# Minibinder design against a head-tail adaptor protein

The target is the head-tail adaptor protein from Hyphomicrobiales.

Target sequence: MTIGQMQELVVPEQYVAGGDDGYGNPGPGIWTGVEAWARIQPLKGSETVIAARLSGKQPVVIHLRWTPDLSDMTTAWRVRHADSGVIYDIKSVANMDEKREFLELLAERIT

Starting binder sequence: SPAERADAARLARGRELVRELGAARRAGRDTEAIKRELREVIRAAGPESSEEIIDRLYDLQDEERRRAQ

Predicted structure:
Amino acid sequence: MTIGQMQELVVPEQYVAGGDDGYGNPGPGIWTGVEAWARIQPLKGSETVIAARLSGKQPVVIHLRWTPDLSDMTTAWRVRHADSGVIYDIKSVANMDEKREFLELLAERIT
Amino acid sequence: SPAERADAARLARGRELVRELGAARRAGRDTEAIKRELREVIRAAGPESSEEIIDRLYDLQDEERRRAQ
């Protein structure tokens, strides 16, 4: 896998909770993140069958270049596709600490 | 060949767009048209040209992050 295969513009985002309204009610939070170029591959074959039987959602693998901005990424984050607005829920994050070259996300489309 | 000349033009345009993106961000100008054209150029470019354009985008991001520190 090379950087040239990362042709989709995405935004890995984390949810930042809103502030208190002075009455103990939290205000709406926001999703904030950094732009990144990614490769998005649908899971196919036996991998797709397993994921489909466990979920009614489309599973994908997302590859990103590692950057310090993404070093804290967890499964609580999401990935937004810039062109379509599609949202992916992150199920796992791999290869983050050892090589610092690429991140591999297992994710599911939720929109 | 015509295909080679077309790809060279796409690479040159991609390089120009990355420079424009950096300049627009520093100036606080809107970047949506630049990013839209970048996506189009990258999608149409050959694999080696796409790799160079995307690598330059990440280099720009690295530079911008360093300036913010």

Every structure and binding outcome here is a prediction drawn from a modeled interface, not a measurement.

## 1. Ile42→Val

Predicted affinity rises with Ile42→Val, in the binder's second helix. Both side chains rest against target Gln7 and Trp37, but valine adds a backbone hydrogen bond to Gln7. Binder Arg43 gains a salt bridge to target Asp83, and binder Ser50 a hydrogen bond to Gln7, although some packing is lost elsewhere. The smaller side chain may let the helix settle more favorably. Val42 is carried forward.

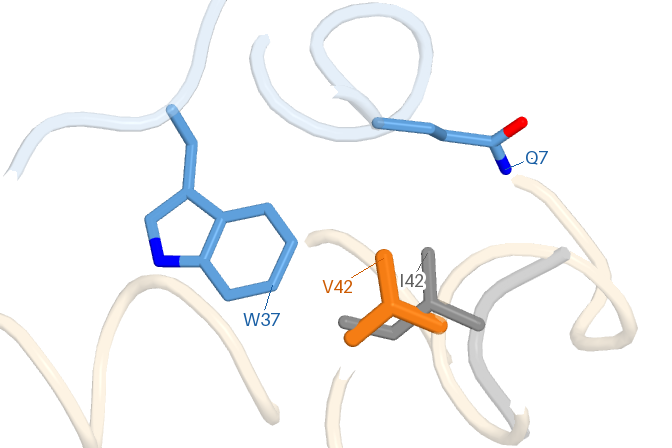
Ile42→Val beside target Gln7 and Trp37, with the old side chain gray, the new one orange and target residues blue. Each close-up shows one of several predicted models, with close polar atoms joined by dashes; the text goes by what most predictions agree on, which may be fewer bonds.

## 2. Arg43→Gln

With Arg43→Gln, predicted affinity falls sharply. Arginine bridges from helix 2 to target Glu8 and Asp83, whereas glutamine only grazes target Gln7 and Glu8. Binder Val42 also loses its hydrogen bond. A neutral amide seems a poor substitute for a positive charge near two carboxylates.

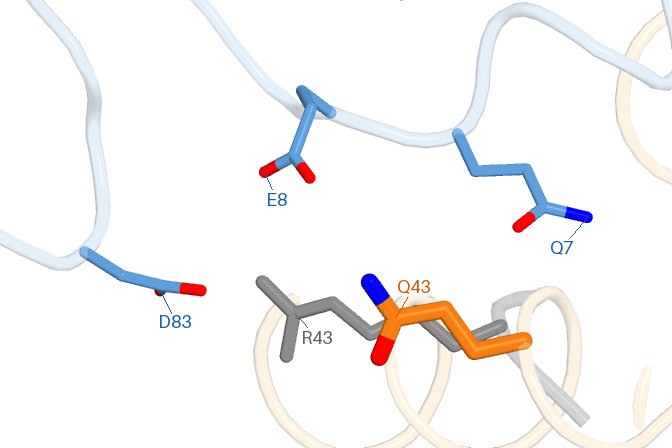
Arg43→Gln with target Gln7, Glu8 and Asp83.

## 3. Arg43→Leu

Arg43→Leu is expected to reduce affinity greatly. The mutant cannot be placed reliably on the target, so its contacts are unknown. Leucine cannot form arginine's salt bridges to target Glu8 and Asp83, which again suggests that the charge matters.

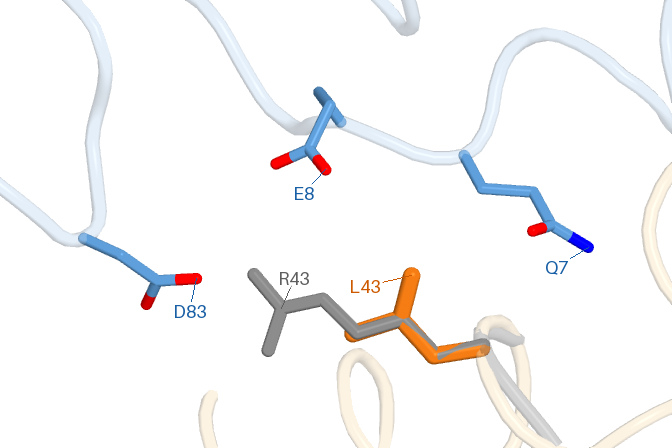
Arg43→Leu laid onto the earlier design's pose, near target Gln7, Glu8 and Asp83.

## 4. Arg39→His

The helix 2 replacement Arg39→His increases predicted affinity. Arginine lies against target Leu9 and forms a salt bridge with Asp83. Histidine gives up that bridge but hydrogen-bonds to target Glu8 and the backbone of Gln7 and Leu9, while nestling against Glu8, Leu9, Trp37 and Asp83. The compact polar ring's contacts plausibly outweigh the lost ion pair, and His39 is kept.

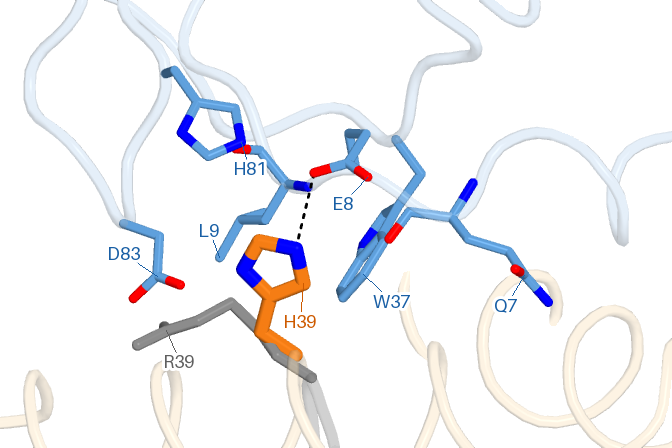
Arg39→His among target Gln7, Glu8, Leu9, Trp37, His81 and Asp83.

## 5. Gln61→Arg

Predicted affinity is higher with Gln61→Arg, in helix 3. Arginine preserves the hydrogen bond to the backbone of target Glu35 and trades packing against target Val34 for a salt bridge to Asp69. That pairing probably compensates for a few contacts lost elsewhere, and binder Ala45 also gains a backbone hydrogen bond to target Gln7. This mutant becomes the best design so far.

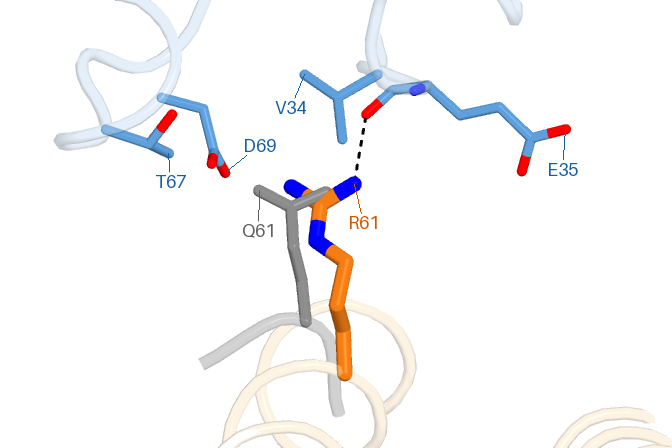
Gln61→Arg with target Val34, Glu35, Thr67 and Asp69.

## 6. Pro47→Phe

Pro47→Phe brings a large decrease in predicted affinity. The proline, at the start of helix 3, only brushes target Gly4, and the mutant has no dependable modeled position. Proline may help start the helix, or phenylalanine may be too bulky; the contacts do not settle it.

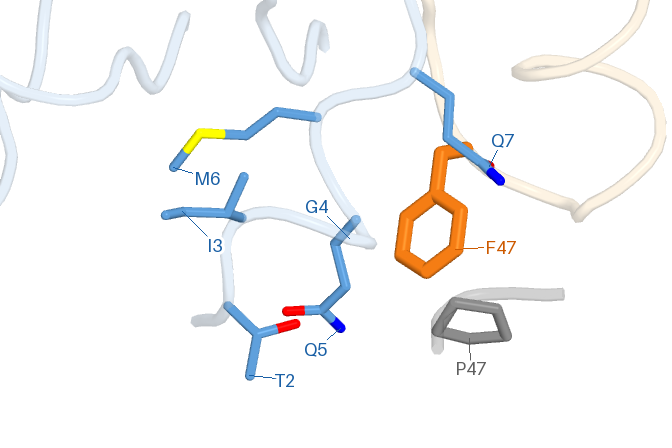
Pro47→Phe overlaid on the earlier design's pose, beside target Thr2 through Gln7.

## 7. Glu51→Arg

For Glu51→Arg, predicted affinity is lower than for the best design so far. Both residues lean from helix 3 onto target Ile3. The charge is reversed, but the unchanged contacts do not explain the loss.

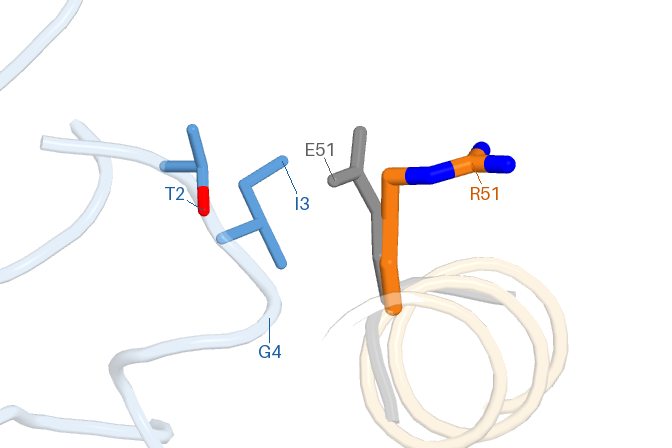
Glu51→Arg near target Thr2, Ile3 and Gly4.

## 8. Ile54→Val

Predicted affinity falls steeply with Ile54→Val, in helix 3. Valine still touches target Ile3 and Trp37, but binder His39 loses its hydrogen bonds to target Glu8 and Leu9 and bonds to Asp83 instead. Isoleucine's extra carbon may fill this hydrophobic patch more fully and keep neighboring contacts aligned.

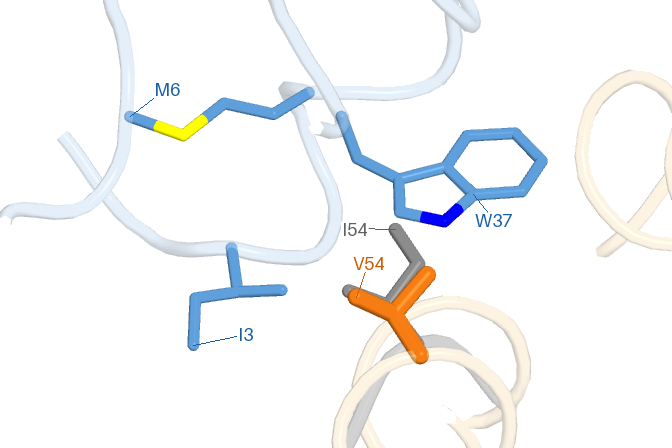
Ile54→Val with target Ile3, Met6 and Trp37.

## 9. Arg61→Trp

The Arg61→Trp mutant has far lower predicted affinity. No trustworthy bound arrangement emerges for it. Arginine reaches both target Asp69 and the backbone of target Glu35, a role that a bulky, uncharged ring is unlikely to fill.

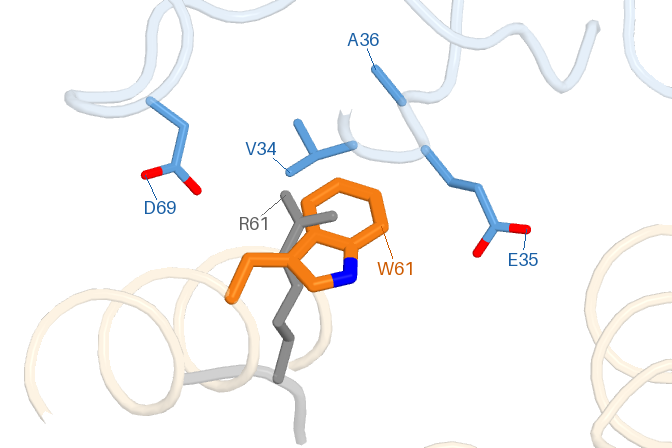
Arg61→Trp with target Val34, Glu35, Ala36 and Asp69.

## 10. Arg61→Lys

Arg61→Lys is expected to reduce affinity. Lysine retains the hydrogen bond to target Glu35 and the salt bridge to target Asp69, which may be why it costs less than tryptophan. The contacts alone do not explain arginine's advantage, though its broader guanidinium group might serve both partners more easily. Arg61 stays.

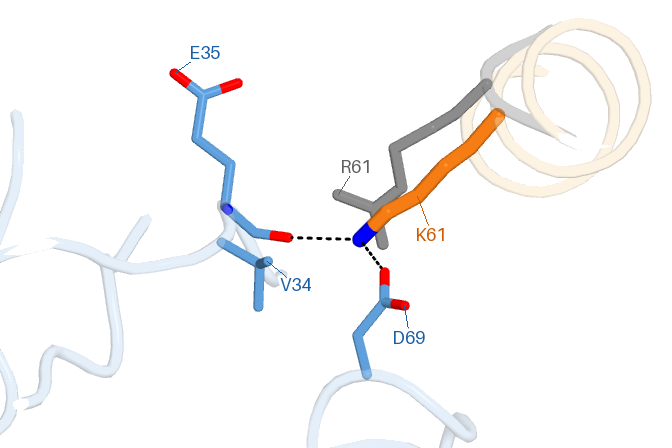
Arg61→Lys beside target Val34, Glu35 and Asp69.

## 11. Val42→Ile

Restoring the starting residue with Val42→Ile makes predicted affinity decrease sharply. Its own contacts with target Gln7 and Trp37 persist. However, binder His39 loses its hydrogen bonds to target Glu8 and Leu9, and binder Arg43 its salt bridge to Glu8. The extra bulk appears to unsettle neighbors on helix 2, consistent with the first mutant.

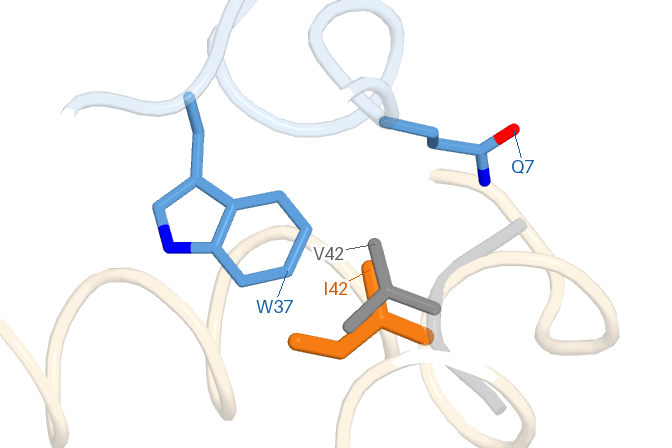
Val42→Ile with target Gln7 and Trp37.

## 12. Leu38→Phe

Predicted affinity is much lower after Leu38→Phe. This helix 2 leucine makes only slight contact with target Trp37, and the mutant's placement is uncertain. The larger ring might crowd the interface or the binder's own core, but no contacts establish this.

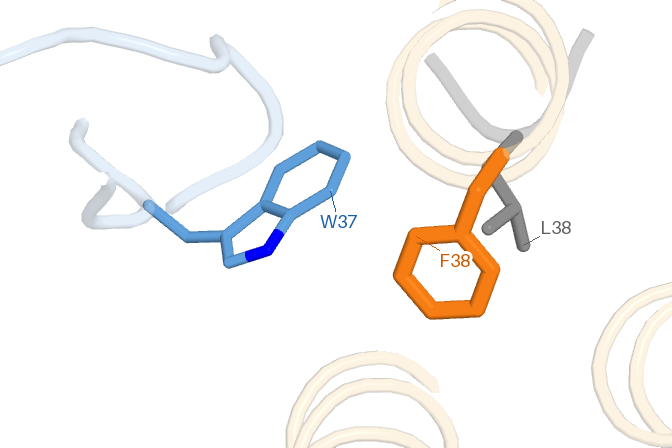
Leu38→Phe superimposed on the earlier design's pose, near target Trp37.

## 13. Gly46→Gln

With Gly46→Gln, in the loop between helices 2 and 3, predicted affinity falls a long way. Glycine lightly touches target Gln7, while glutamine finds no lasting partner. The binder shifts, losing the hydrogen bonds from its His39 to target Glu8 and Leu9 and the packing of its Ser50 against target Gly4. The turn may depend on backbone angles that glycine adopts most easily.

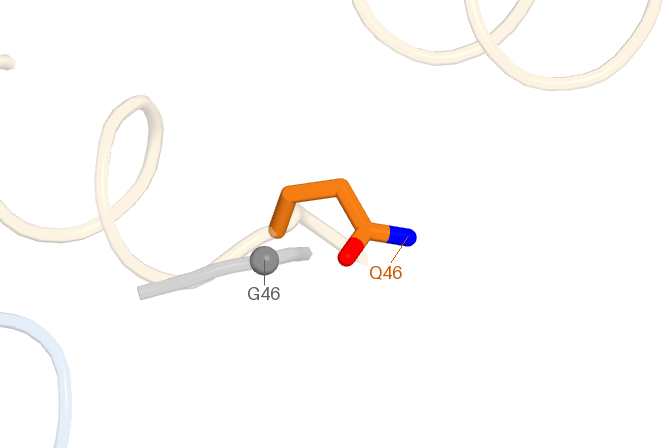
Gly46→Gln, with no target residue close enough to be drawn.

## 14. Arg65→His

Arg65→His, in the binder's third helix, lowers predicted affinity. Arginine forms a salt bridge with target Asp69, which histidine hardly reaches. Being shorter and mostly neutral, histidine probably cannot sustain that attraction.

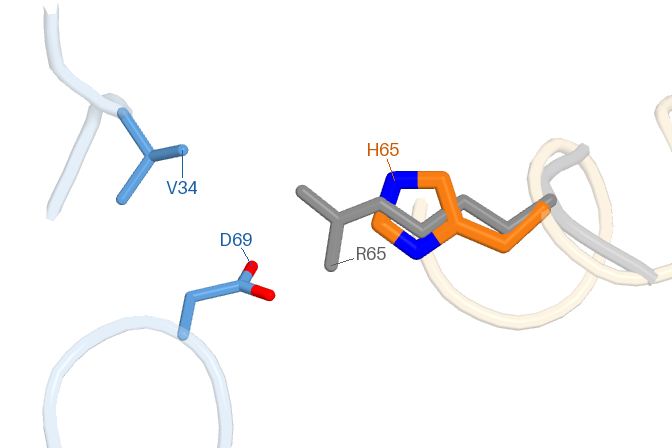
Binder Arg65→His with target Val34 and Asp69.

## 15. Ser50→Leu/Arg65→Lys

Together, Ser50→Leu/Arg65→Lys are expected to reduce affinity severely. In helix 3 of the best design so far, Ser50 sits against target Gly4 and hydrogen-bonds to target Gln7, while binder Arg65 pairs with target Asp69. The mutant yields no reliable complex. Leucine adds bulk and removes a hydroxyl, and lysine shortens the charged side chain, but their effects cannot be separated.

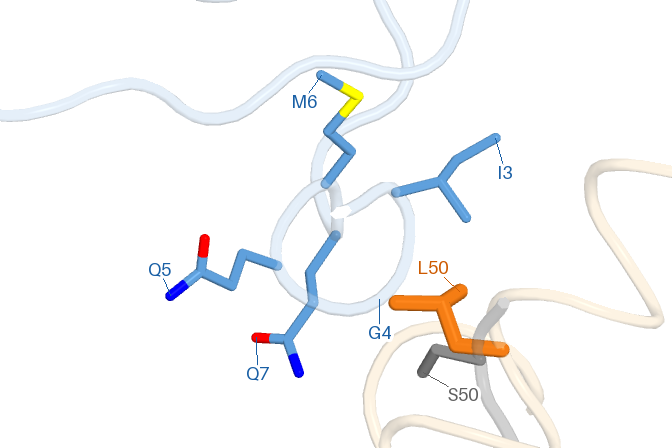
Ser50→Leu beside target Ile3 through Gln7.

## 16. Lys35→Ala/His39→Arg

The helix 2 pair Lys35→Ala/His39→Arg is expected to enhance affinity. Alanine gives up lysine's salt bridge to target Glu35 and makes no stable contact. Arginine still lies against target Leu9 and Asp83, exchanging histidine's hydrogen bonds and contact with target Trp37 for a salt bridge to Asp83.

The contacts do not clearly explain the gain, and neither replacement can take the credit alone. Histidine fared better earlier, so the preference at binder position 39 may depend on the surrounding sequence. Both replacements are carried forward.

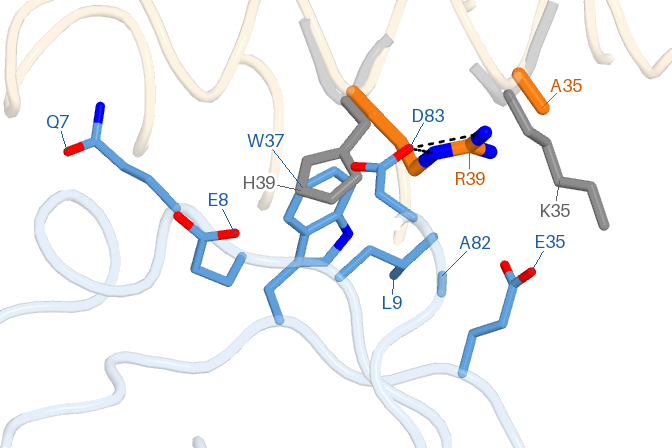
Lys35→Ala/His39→Arg with target Gln7, Glu8, Leu9, Glu35, Trp37, Ala82 and Asp83.

## 17. Arg43→Asp

Predicted affinity decreases greatly with Arg43→Asp. How this mutant sits on the target is unresolved. Aspartate cannot reproduce arginine's salt bridges to target Glu8 and Asp83 and would probably repel both. Like glutamine and leucine, it removes a positive charge that this site appears to need.

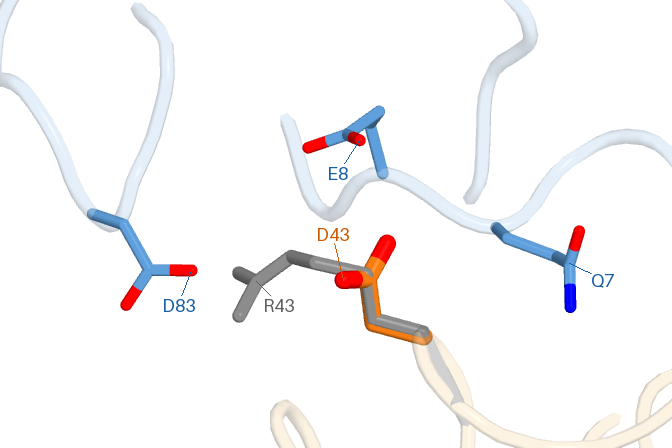
Arg43→Asp laid onto the earlier design's pose, near target Gln7, Glu8 and Asp83.

## The resulting design

The overall best is mutant 16, which differs from the start by Lys35→Ala/Ile42→Val/Gln61→Arg, with position 39 back at arginine. Its predicted affinity is far higher than the starting design's, and its interface is modeled with confidence.

Final binder sequence: SPAERADAARLARGRELVRELGAARRAGRDTEAIARELREVVRAAGPESSEEIIDRLYDLRDEERRRAQ

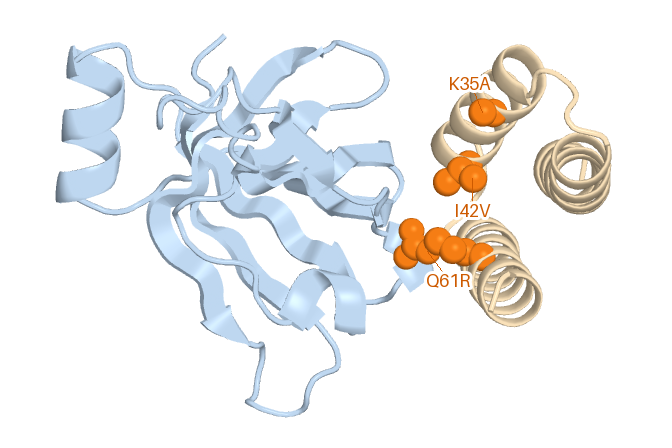
The whole final complex, with the target pale blue, the binder pale orange and side chains that differ from the start as orange spheres.

## What this target wants from a binder

The predictions favor a closely fitted hydrophobic center. Binder Val42, Ile54, Leu57 and Tyr58 surround target Trp37, with Ile54 also covering target Ile3. A single carbon matters in either direction: valine is preferred at 42 and isoleucine at 54.

Around that center, they favor arginines facing acidic residues. Binder Arg43 pairs with target Glu8 and Asp83, and binder Arg61 and Arg65 with target Asp69. Binder position 39 accommodates histidine or arginine, the latter alongside Ala35 in the best design. Binder Ser50 and the backbones of Val42 and Ala45 hydrogen-bond to target Gln7. Binder Asp55 pairs with target Arg65, though it, like binder Leu57 and Tyr58, is untested by replacement.

In the binder, the predictions argue against removing the positive charge at 43, substituting for arginine at 61 or 65, reversing the charge at 51, placing phenylalanine at 38 or 47, and giving up the loop glycine at 46.